# Fitting a helical minibinder to IscR

The starting design is a 94-residue minibinder that lays its second and third helices against IscR, an iron-sulfur cluster-binding transcriptional regulator from Thermodesulfobacteriota.

Target: MRLSTKAQYAVRAMVRLSLENADTPVSSKAIADLEGISVTFLEQILAKLRRGKIVRSVRGPGGGFVLARPAEEIRVDEIIESVEEALMPVACMDETGECQCEELCFTHMVWAGLGHRIKKFLASITLDELSREASVIRQGTRQQREI

Starting binder: GDSDDDYSAEIREAAEELLAIIDRIIADNDGDSAEARTIRQFLRSLRDVIRILAASQSSNAARRRHFLEFLRGAKRDLKRLKRALEARRRRRRS

A model of the two together, with the target as the first chain:
């Protein structure tokens, strides 16, 4: 998928990390267990997010991952682009959004425009906003714990 | 306090219209070519994102308005895509 399983899992992992990481690193295993994601696959995703400077790793006992920046400064398009080469729906566009197909034009402008619209919209959403919506759902789930 | 619901019905309507166009393009491009698979795969992901966002509308009215603008723009883009794909298929059938 162009909005791939990697991208979906990256966003889920980042929301989970934001909810769990007040002041304490969260292990990849803890995130994987909470989100139902393969630890091996999640570790590949976290490595890409670290390379994109979206998360930082903390070494040693009690280590794991933390946000590299405040959640209100992390945009959804940044998260997705860290794990994908480009937010593009077709192969004929490169990472800069420029067409590489000189003779094929009948769908090119539509794909370029749609890709730009998706990126612009995702860039308008922050991790903080997503985490607040998820926090409301989690509060309802936590009622079980208090019984 | 009810001004926050000004976009709720419009968002649902715009999302339903967009989802219907997505589903039609998926159905019309049901072949086994790499291009057809790429189109369906991308559109299924977009469909899922739209459903999630429409169901979990932000409490912020400016965010809801921005989402409505996105839905309407994406609908126009997908209509143009559908026409382009149809024209391409007509040329190949002749």
């Amino acid at each position: 998928m162009r909005l791939s399983t990697k991208a979906q899992y990256a966003v889920r992992a980042m929301v989970r990390l934001s909810l769990e990481n007040a002041d304490t690193p969260v292990s990849s295993k803890a995130i994987a267990d909470l989100e139902g994601i393969s630890v091996t696959f999640l570790e590949q995703i976290l490595a890409k997010l670290r390379r994109g400077k979206i998360v930082r790793s903390v070494r040693g006992p009690g280590g794991g991952f933390v946000l590299a920046r405040p959640a209100e400064e992390i945009r959804v398009d940044e998260i997705i682009e860290s794990v994908e080469e480009a937010l593009m729906p077709v192969a004929c566009m490169d990472e800069t959004g420029e067409c590489q197909c000189e003779e094929l034009c009948f769908t090119h402008m539509v794909w370029a425009g749609l890709g730009h619209r998706i990126k612009k919209f995702l860039a308008s959403i922050t991790l903080d906003e997503l985490s607040r919506e998820a926090s409301v759902i989690r509060q309802g789930t936590r009622q079980q714990r208090e019984i | 306090g009810d001004s926050d619901d000004d976009y709720s019905a419009e968002i649902r309507e715009a999302a339903e219209e967009l989802l219907a166009i997505i589903d039609r393009i998926i159905a019309d491009n049901d072949g086994d070519s790499a291009e057809a698979r790429t189109i369906r795969q991308f559109l299924r992901s977009l469909r899922d994102v739209i459903r999630i966002l429409a169901a979990s509308q932000s409490s912020n009215a400016a965010r809801r308005r921005h989402f409505l603008e996105f839905l309407r723009g994406a609908k126009r883009d997908l209509k143009r895509l559908k026409r382009a794909l149809e024209a391409r298929r007509r040329r190949r059938r002749s």

Binder residues I39, F42, L53, H66, F67, F70, L78 and L81 cover a hydrophobic stripe formed by the target's W111, L114, I118 and F121. Alongside, the binder's D77 forms a salt bridge with the target's R117, and its R63 forms another with E129. Edits always refer to the binder, and any residue numbered above 100 is the target's. Every structure and outcome here is a computational prediction, with no assay behind it.

## Helix 3 and its neighbors

The first mutant combines S45V, R63H and D77E. S45 grazes the target's L3, R63 bonds to E129 and the S124 backbone, and D77 touches L114 as well as R117. The predicted effect is strongly negative, and no reliable pose emerges. Histidine is shorter than arginine and mostly uncharged, so the E129 bridge may suffer, though any of the edits could be responsible.

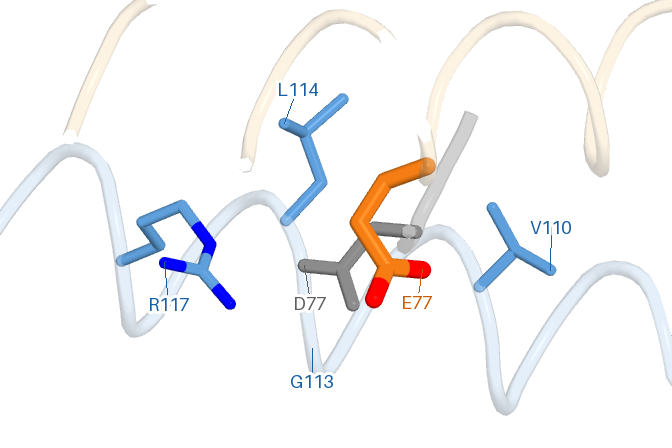
D77E beside V110, G113, L114 and R117, with the old side chain gray, the new one orange and target residues blue. In every panel, a dashed line is a polar contact in that particular model; the description keeps to bonds found in a majority of the models.

Next come A14V, E35Q and F67N, where only F67 has a steady contact, with F121. Predicted affinity increases, and this becomes the best design so far. N67 still meets F121, Q35 reaches L104, and the binder's S58 gains a hydrogen bond to E133. Removing a charge may help position 35 settle against leucine, but the credit cannot be divided.

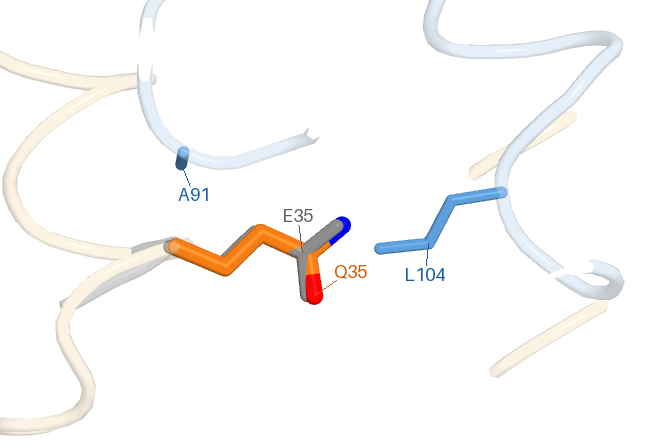
E35Q near the target's A91 and L104, with the old binder laid onto the new pose.

H66I, A84L and R88E alter residues that touch F121, rest on F106 and pair with E103, respectively. The combination is predicted to be beneficial and is carried forward. I66 and L84 keep their aromatic partners, while E88 only brushes L104. Better hydrophobic packing may outweigh the loss of the salt bridge and of hydrogen bonds from the binder's S58 and S59 to E133.

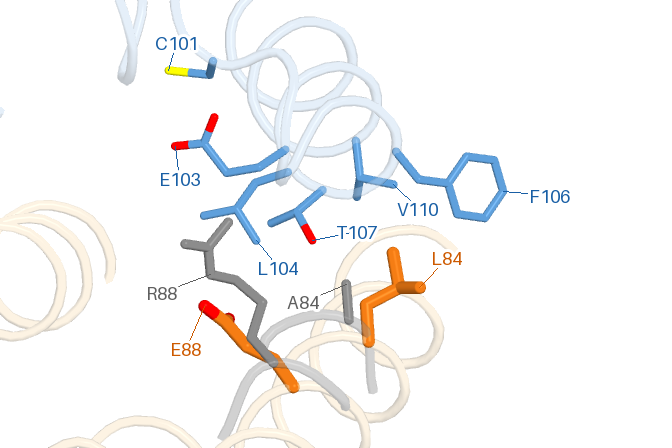
A84L and R88E with the target's C101, E103, L104, F106, T107 and V110.

In S59R, F70Y and D77Y, S59 has no steady partner, F70 lies against R117, I118 and F121, and D77 holds its bridge to R117. Predicted affinity decreases sharply, leaving no trustworthy pose. Tyrosine could add an awkward hydroxyl at 70, and it cannot supply the charge at 77.

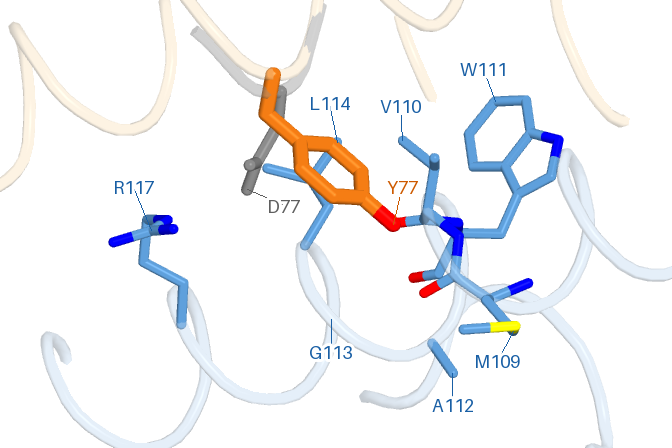
D77Y laid onto the earlier design's pose, beside target residues M109 through L114 and R117.

Another mutant tries D48N, D77N and L78R. D48 skims the target's Q8, while D77 and L78 both touch L114. The set is predicted to be highly deleterious, and the binder cannot be placed with confidence. Neutralizing R117's partner while adding a positive charge next door plausibly creates repulsion.

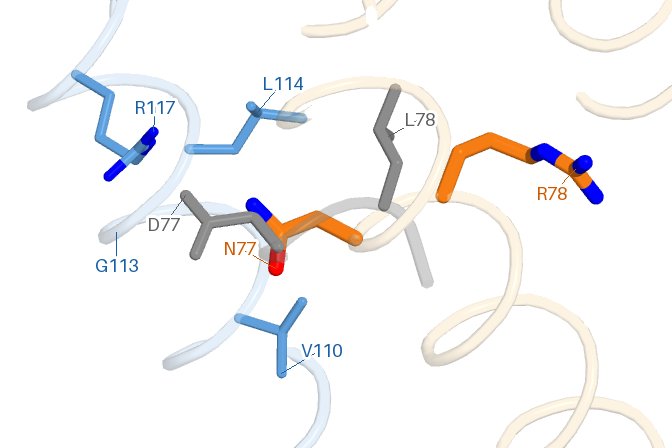
D77N and L78R near the target's V110, G113, L114 and R117.

## Around F121 and E129

L53I, S58Y and S94Q change a contact with F121, a faint one with E133 and a free tail residue. The predicted effect is neutral, so the best design so far stays. I53 still sits on F121, suggesting that either isomer fits, while Y58 and Q94 find no lasting partner.

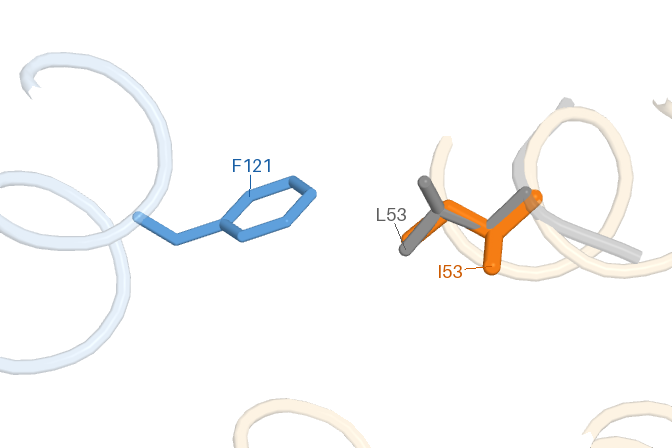
L53I against the target's F121.

With R63K, I66L and L85E, the residues replaced are the partner of S124 and E129, a contact with F121 and a light touch on T107. This mutant is predicted to diminish binding. K63 retains the salt bridge and the bond to the S124 backbone but loses a second hydrogen bond to that serine. L66 and E85 have no steady contacts, so thinner coverage of F121 may also contribute.

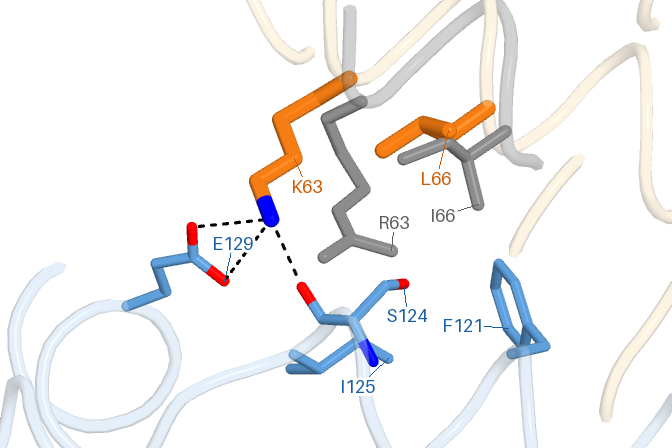
R63K and I66L with the target's F121, S124, I125 and E129.

R63H, D77N and L84K touch the bridges to E129 and R117 and the packing on F106. The predicted effect is severely negative, with no dependable pose. Weakening both charge pairs while putting lysine against an aromatic patch offers several possible causes.

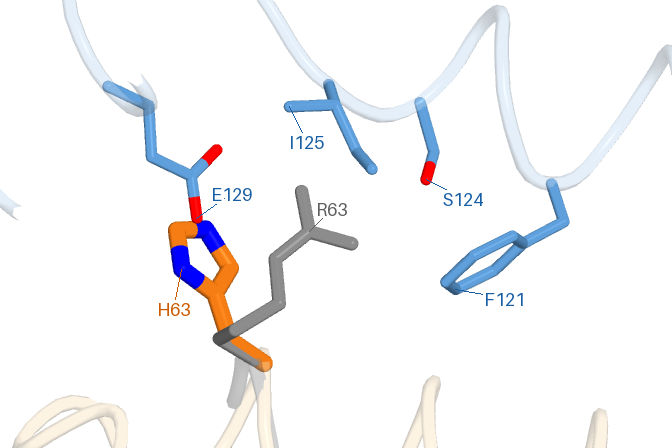
R63H laid onto the earlier design's pose, near the target's F121, S124, I125 and E129.

## Helix 2 and the target's N-terminus

The next mutant carries I21L, F42L and D48I. I21 makes no steady target contact, F42 reaches the target's M1, P89, W111, L114 and I118, and D48 barely meets its Q8. The trio is predicted to boost binding and becomes the best design so far.

L42 keeps just W111 and L114, but I48 now lies against the target's L3, S4 and Q8. The binder's V49 gains I118 and F121, and its R51 hydrogen-bonds to Q8, while L78 loosens from L114. A smaller residue at 42 and a hydrophobic one at 48 may together seat helix 2 more closely.

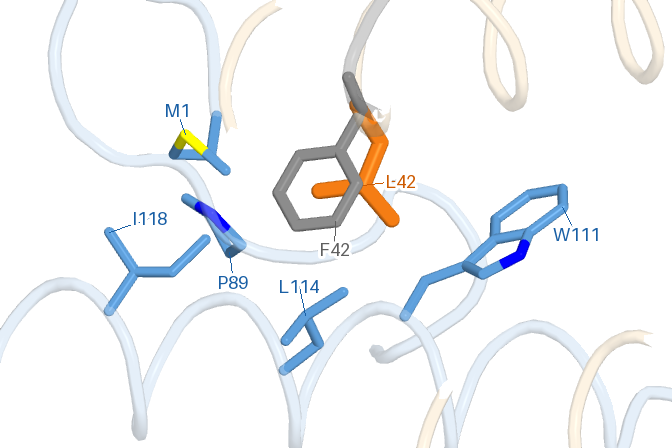
F42L among the target's M1, P89, W111, L114 and I118.

Q41D, S58Y and R80L replace residues resting on the target's R2, E133 and F106. Predicted affinity decreases substantially. D41 loses R2 despite its opposite charge, Y58 hardly touches E133, and L80 meets V110 instead of F106. S58Y appeared earlier in a neutral mutant, which casts suspicion on the other two edits, although the background has since changed.

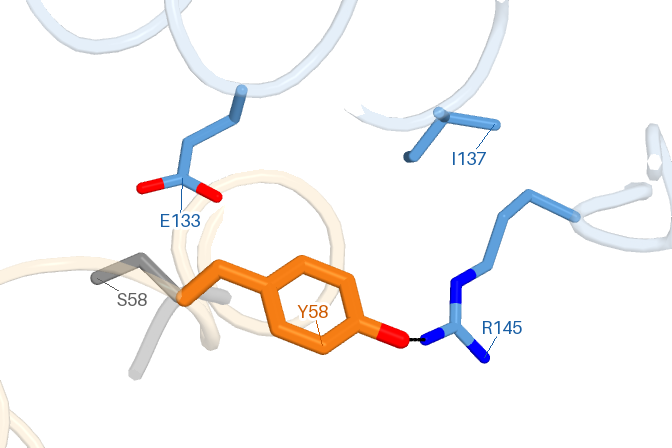
S58Y near the target's E133, I137 and R145.

Consider S45L, R76Y and L81Q. S45 packs against the target's L3 and hydrogen-bonds to its backbone, R76 sits near the like-charged R117, and L81 touches W111. The result is predicted to be strongly deleterious. The pose moves: L45 meets the target's L87 and I118, Y76 has no steady partner, and Q81 lies on V110 and W111. Leucine cannot make serine's side-chain hydrogen bond, which may help explain why neighboring contacts with the target's R2, L3 and Q8 also vanish.

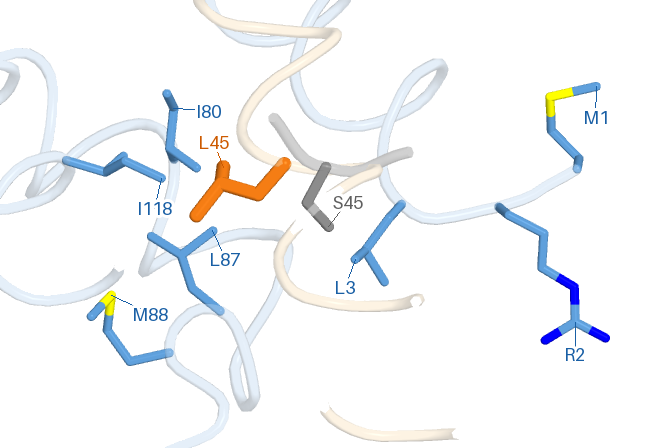
S45L with the target's M1, R2, L3, I80, L87, M88 and I118.

R51N, G73A and R80E act on the hydrogen bond to the target's Q8, a slight contact with R117 and the packing on F106. They are predicted to diminish binding greatly. In a shifted pose, N51 touches the target's M1 and L3, A73 meets R117, and E80 lies on V110. Asparagine may be too short to hold Q8, and the binder's Q41 and S45 also lose their hold on the N-terminus.

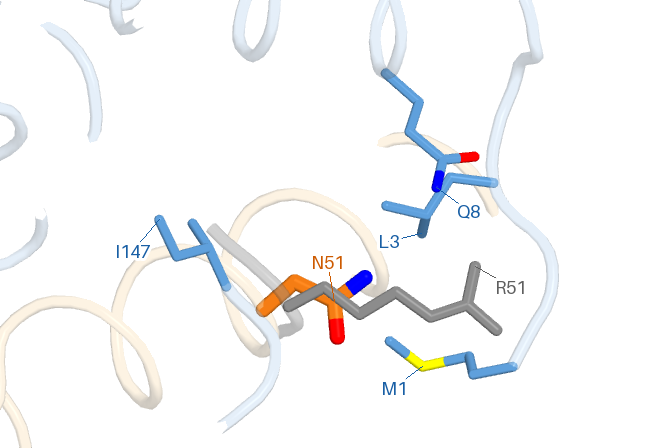
R51N beside the target's M1, L3, Q8 and I147.

## Along the W111 to F121 stripe

D77E, R80I and L81V alter the partners of R117, F106 and W111. The predicted effect is large and negative. E77 keeps the salt bridge and V81 touches V110 and W111, but I80 only grazes V110. The binder shifts, and Q41 and S45 again let go. Preserving the charge at 77 is not enough in this combination, perhaps because side-chain length helps set the helix's position.

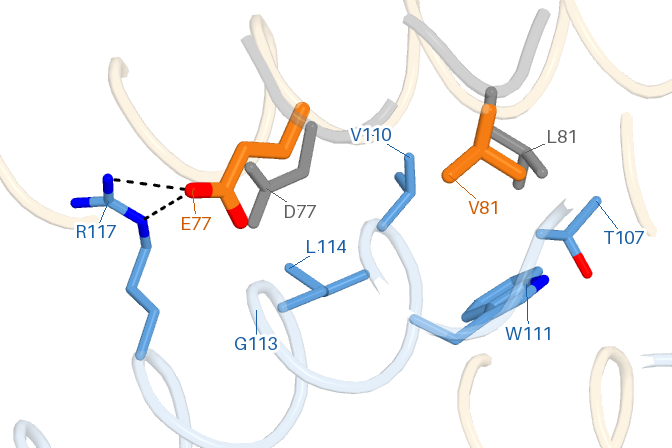
D77E and L81V with the target's T107, V110, W111, G113, L114 and R117.

In D4E, I39F and L78F, the old residues are free of the target, against W111 and lightly on L114, respectively. Predicted affinity decreases steeply. F39 reaches W111 and F78 reaches L114, yet the pose changes and the Q41 and S45 contacts disappear. The larger rings may push the binder out of register.

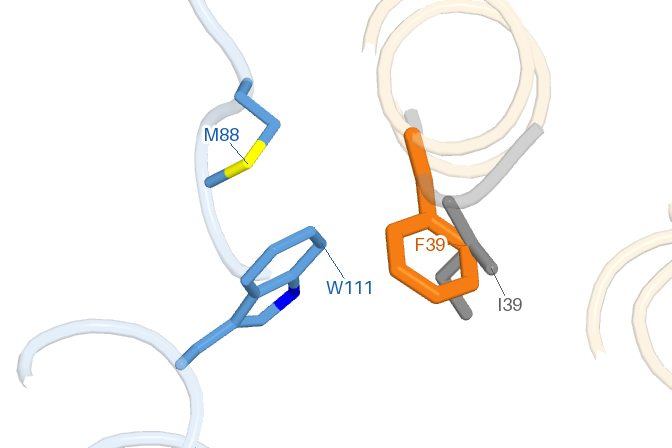
I39F near the target's M88 and W111, with the old binder laid onto the new pose.

V49E, R51I and L85F come next. V49 covers I118 and F121, R51 bonds to the target's Q8, and L85 has no steady contact. This set is predicted to be very deleterious. With the binder displaced, E49 meets L122, I51 loses Q8, and F85 finds T107. A carboxylate probably suits the hydrophobic stripe poorly, and isoleucine cannot replace arginine's hydrogen bond.

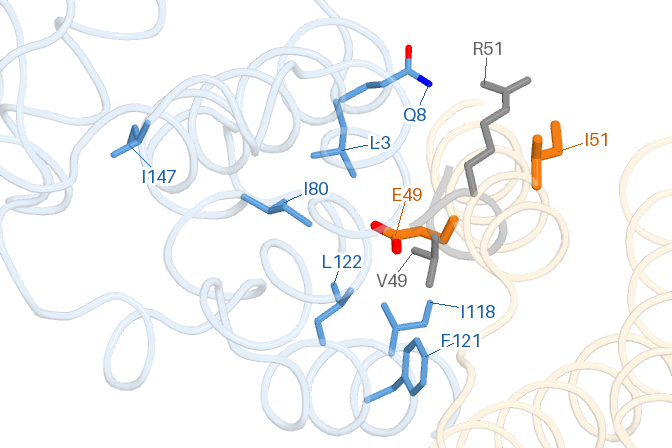
V49E and R51I with the target's L3, Q8, I80, I118, F121, L122 and I147.

A74M, D77L and R80I replace a slight contact with L114 and R117, the bridge to R117 and the contact with F106. The edits are predicted to diminish binding drastically, and no credible pose results. Leucine leaves R117 without its counter-charge, and methionine may crowd the same spot.

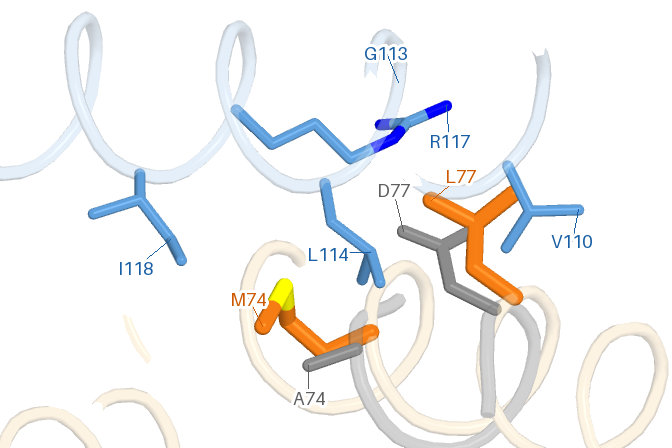
D77L and A74M near the target's V110, G113, L114, R117 and I118.

## The rim and the middle of the interface

D2E and D4G change residues with no steady target contact, and the accompanying A54V changes one that brushes R145. Predicted affinity is essentially unchanged, and the edits are not kept. None of the new side chains holds the target, consistent with peripheral positions, although the binder's Q35 gains contacts with E103, L104 and F106.

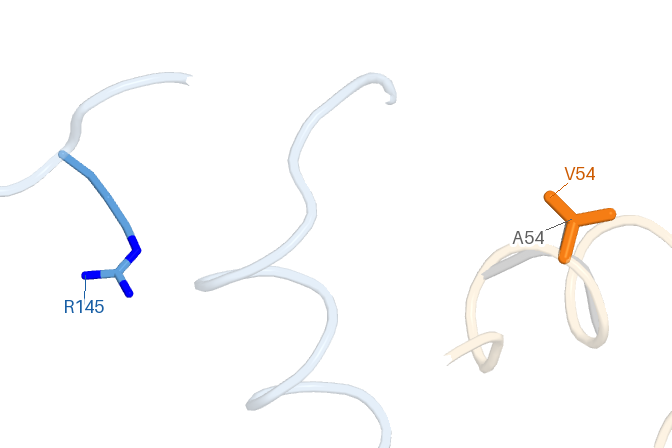
A54V beside the target's R145.

In I48V, F70D and L78F, I48 spans the target's L3, S4 and Q8, F70 covers R117, I118 and F121, and L78 skims L114. The predicted effect is heavily negative. The pose shifts, V48 keeps only Q8, and D70 has no steady contact. F78 reaches L114 and I118, but that apparently cannot offset the lost packing.

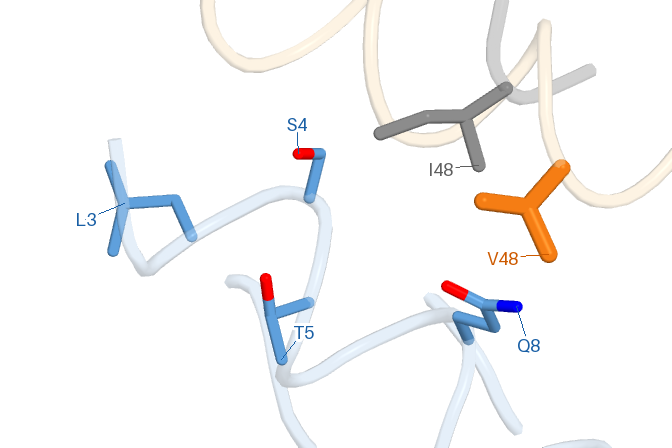
I48V with the target's L3, S4, T5 and Q8.

## What the target wants

The best design overall is the mutant that introduced I21L, F42L and D48I, and it also carries A14V, E35Q, F67N, H66I, A84L and R88E. Its predicted affinity is far higher than the starting design's, and its interface is modelled with confidence.

Final binder: GDSDDDYSAEIREVAEELLALIDRIIADNDGDSAQARTIRQLLRSLRIVIRILAASQSSNAARRRINLEFLRGAKRDLKRLKRLLEAERRRRRS

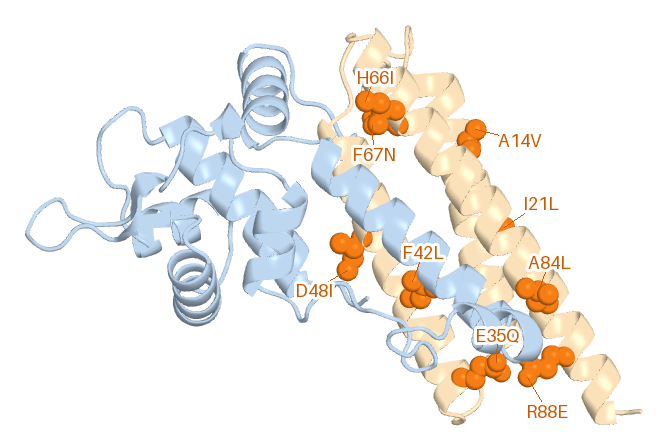
The final complex, with the target pale blue, the binder pale orange and side chains that differ from the start as orange spheres.

Because edits always came in groups, the preferences at single positions are inferences. The predictions favor a hydrophobic core of mostly medium-sized side chains: binder I39, L42 and L81 at W111, L46 and V49 at I118, leucine or isoleucine at 53 and I66 at F121, and L84 at F106. F70 supplies a ring spanning R117, I118 and F121. At the target's N-terminus, they favor hydrophobic I48 flanked by Q41 and the hydrogen-bonding S45 and R51.

Around that core, the predictions favor keeping R63 for S124 and E129, D77 for R117, and R80 against F106. Every mutant that changed 77 or 80 fared much worse, though never with that edit alone. They disfavor charges at 49, 70, 78 and 84, extra bulk at 39, 45 and 78, and changes that pull helix 2 away from the target's R2, L3 and Q8.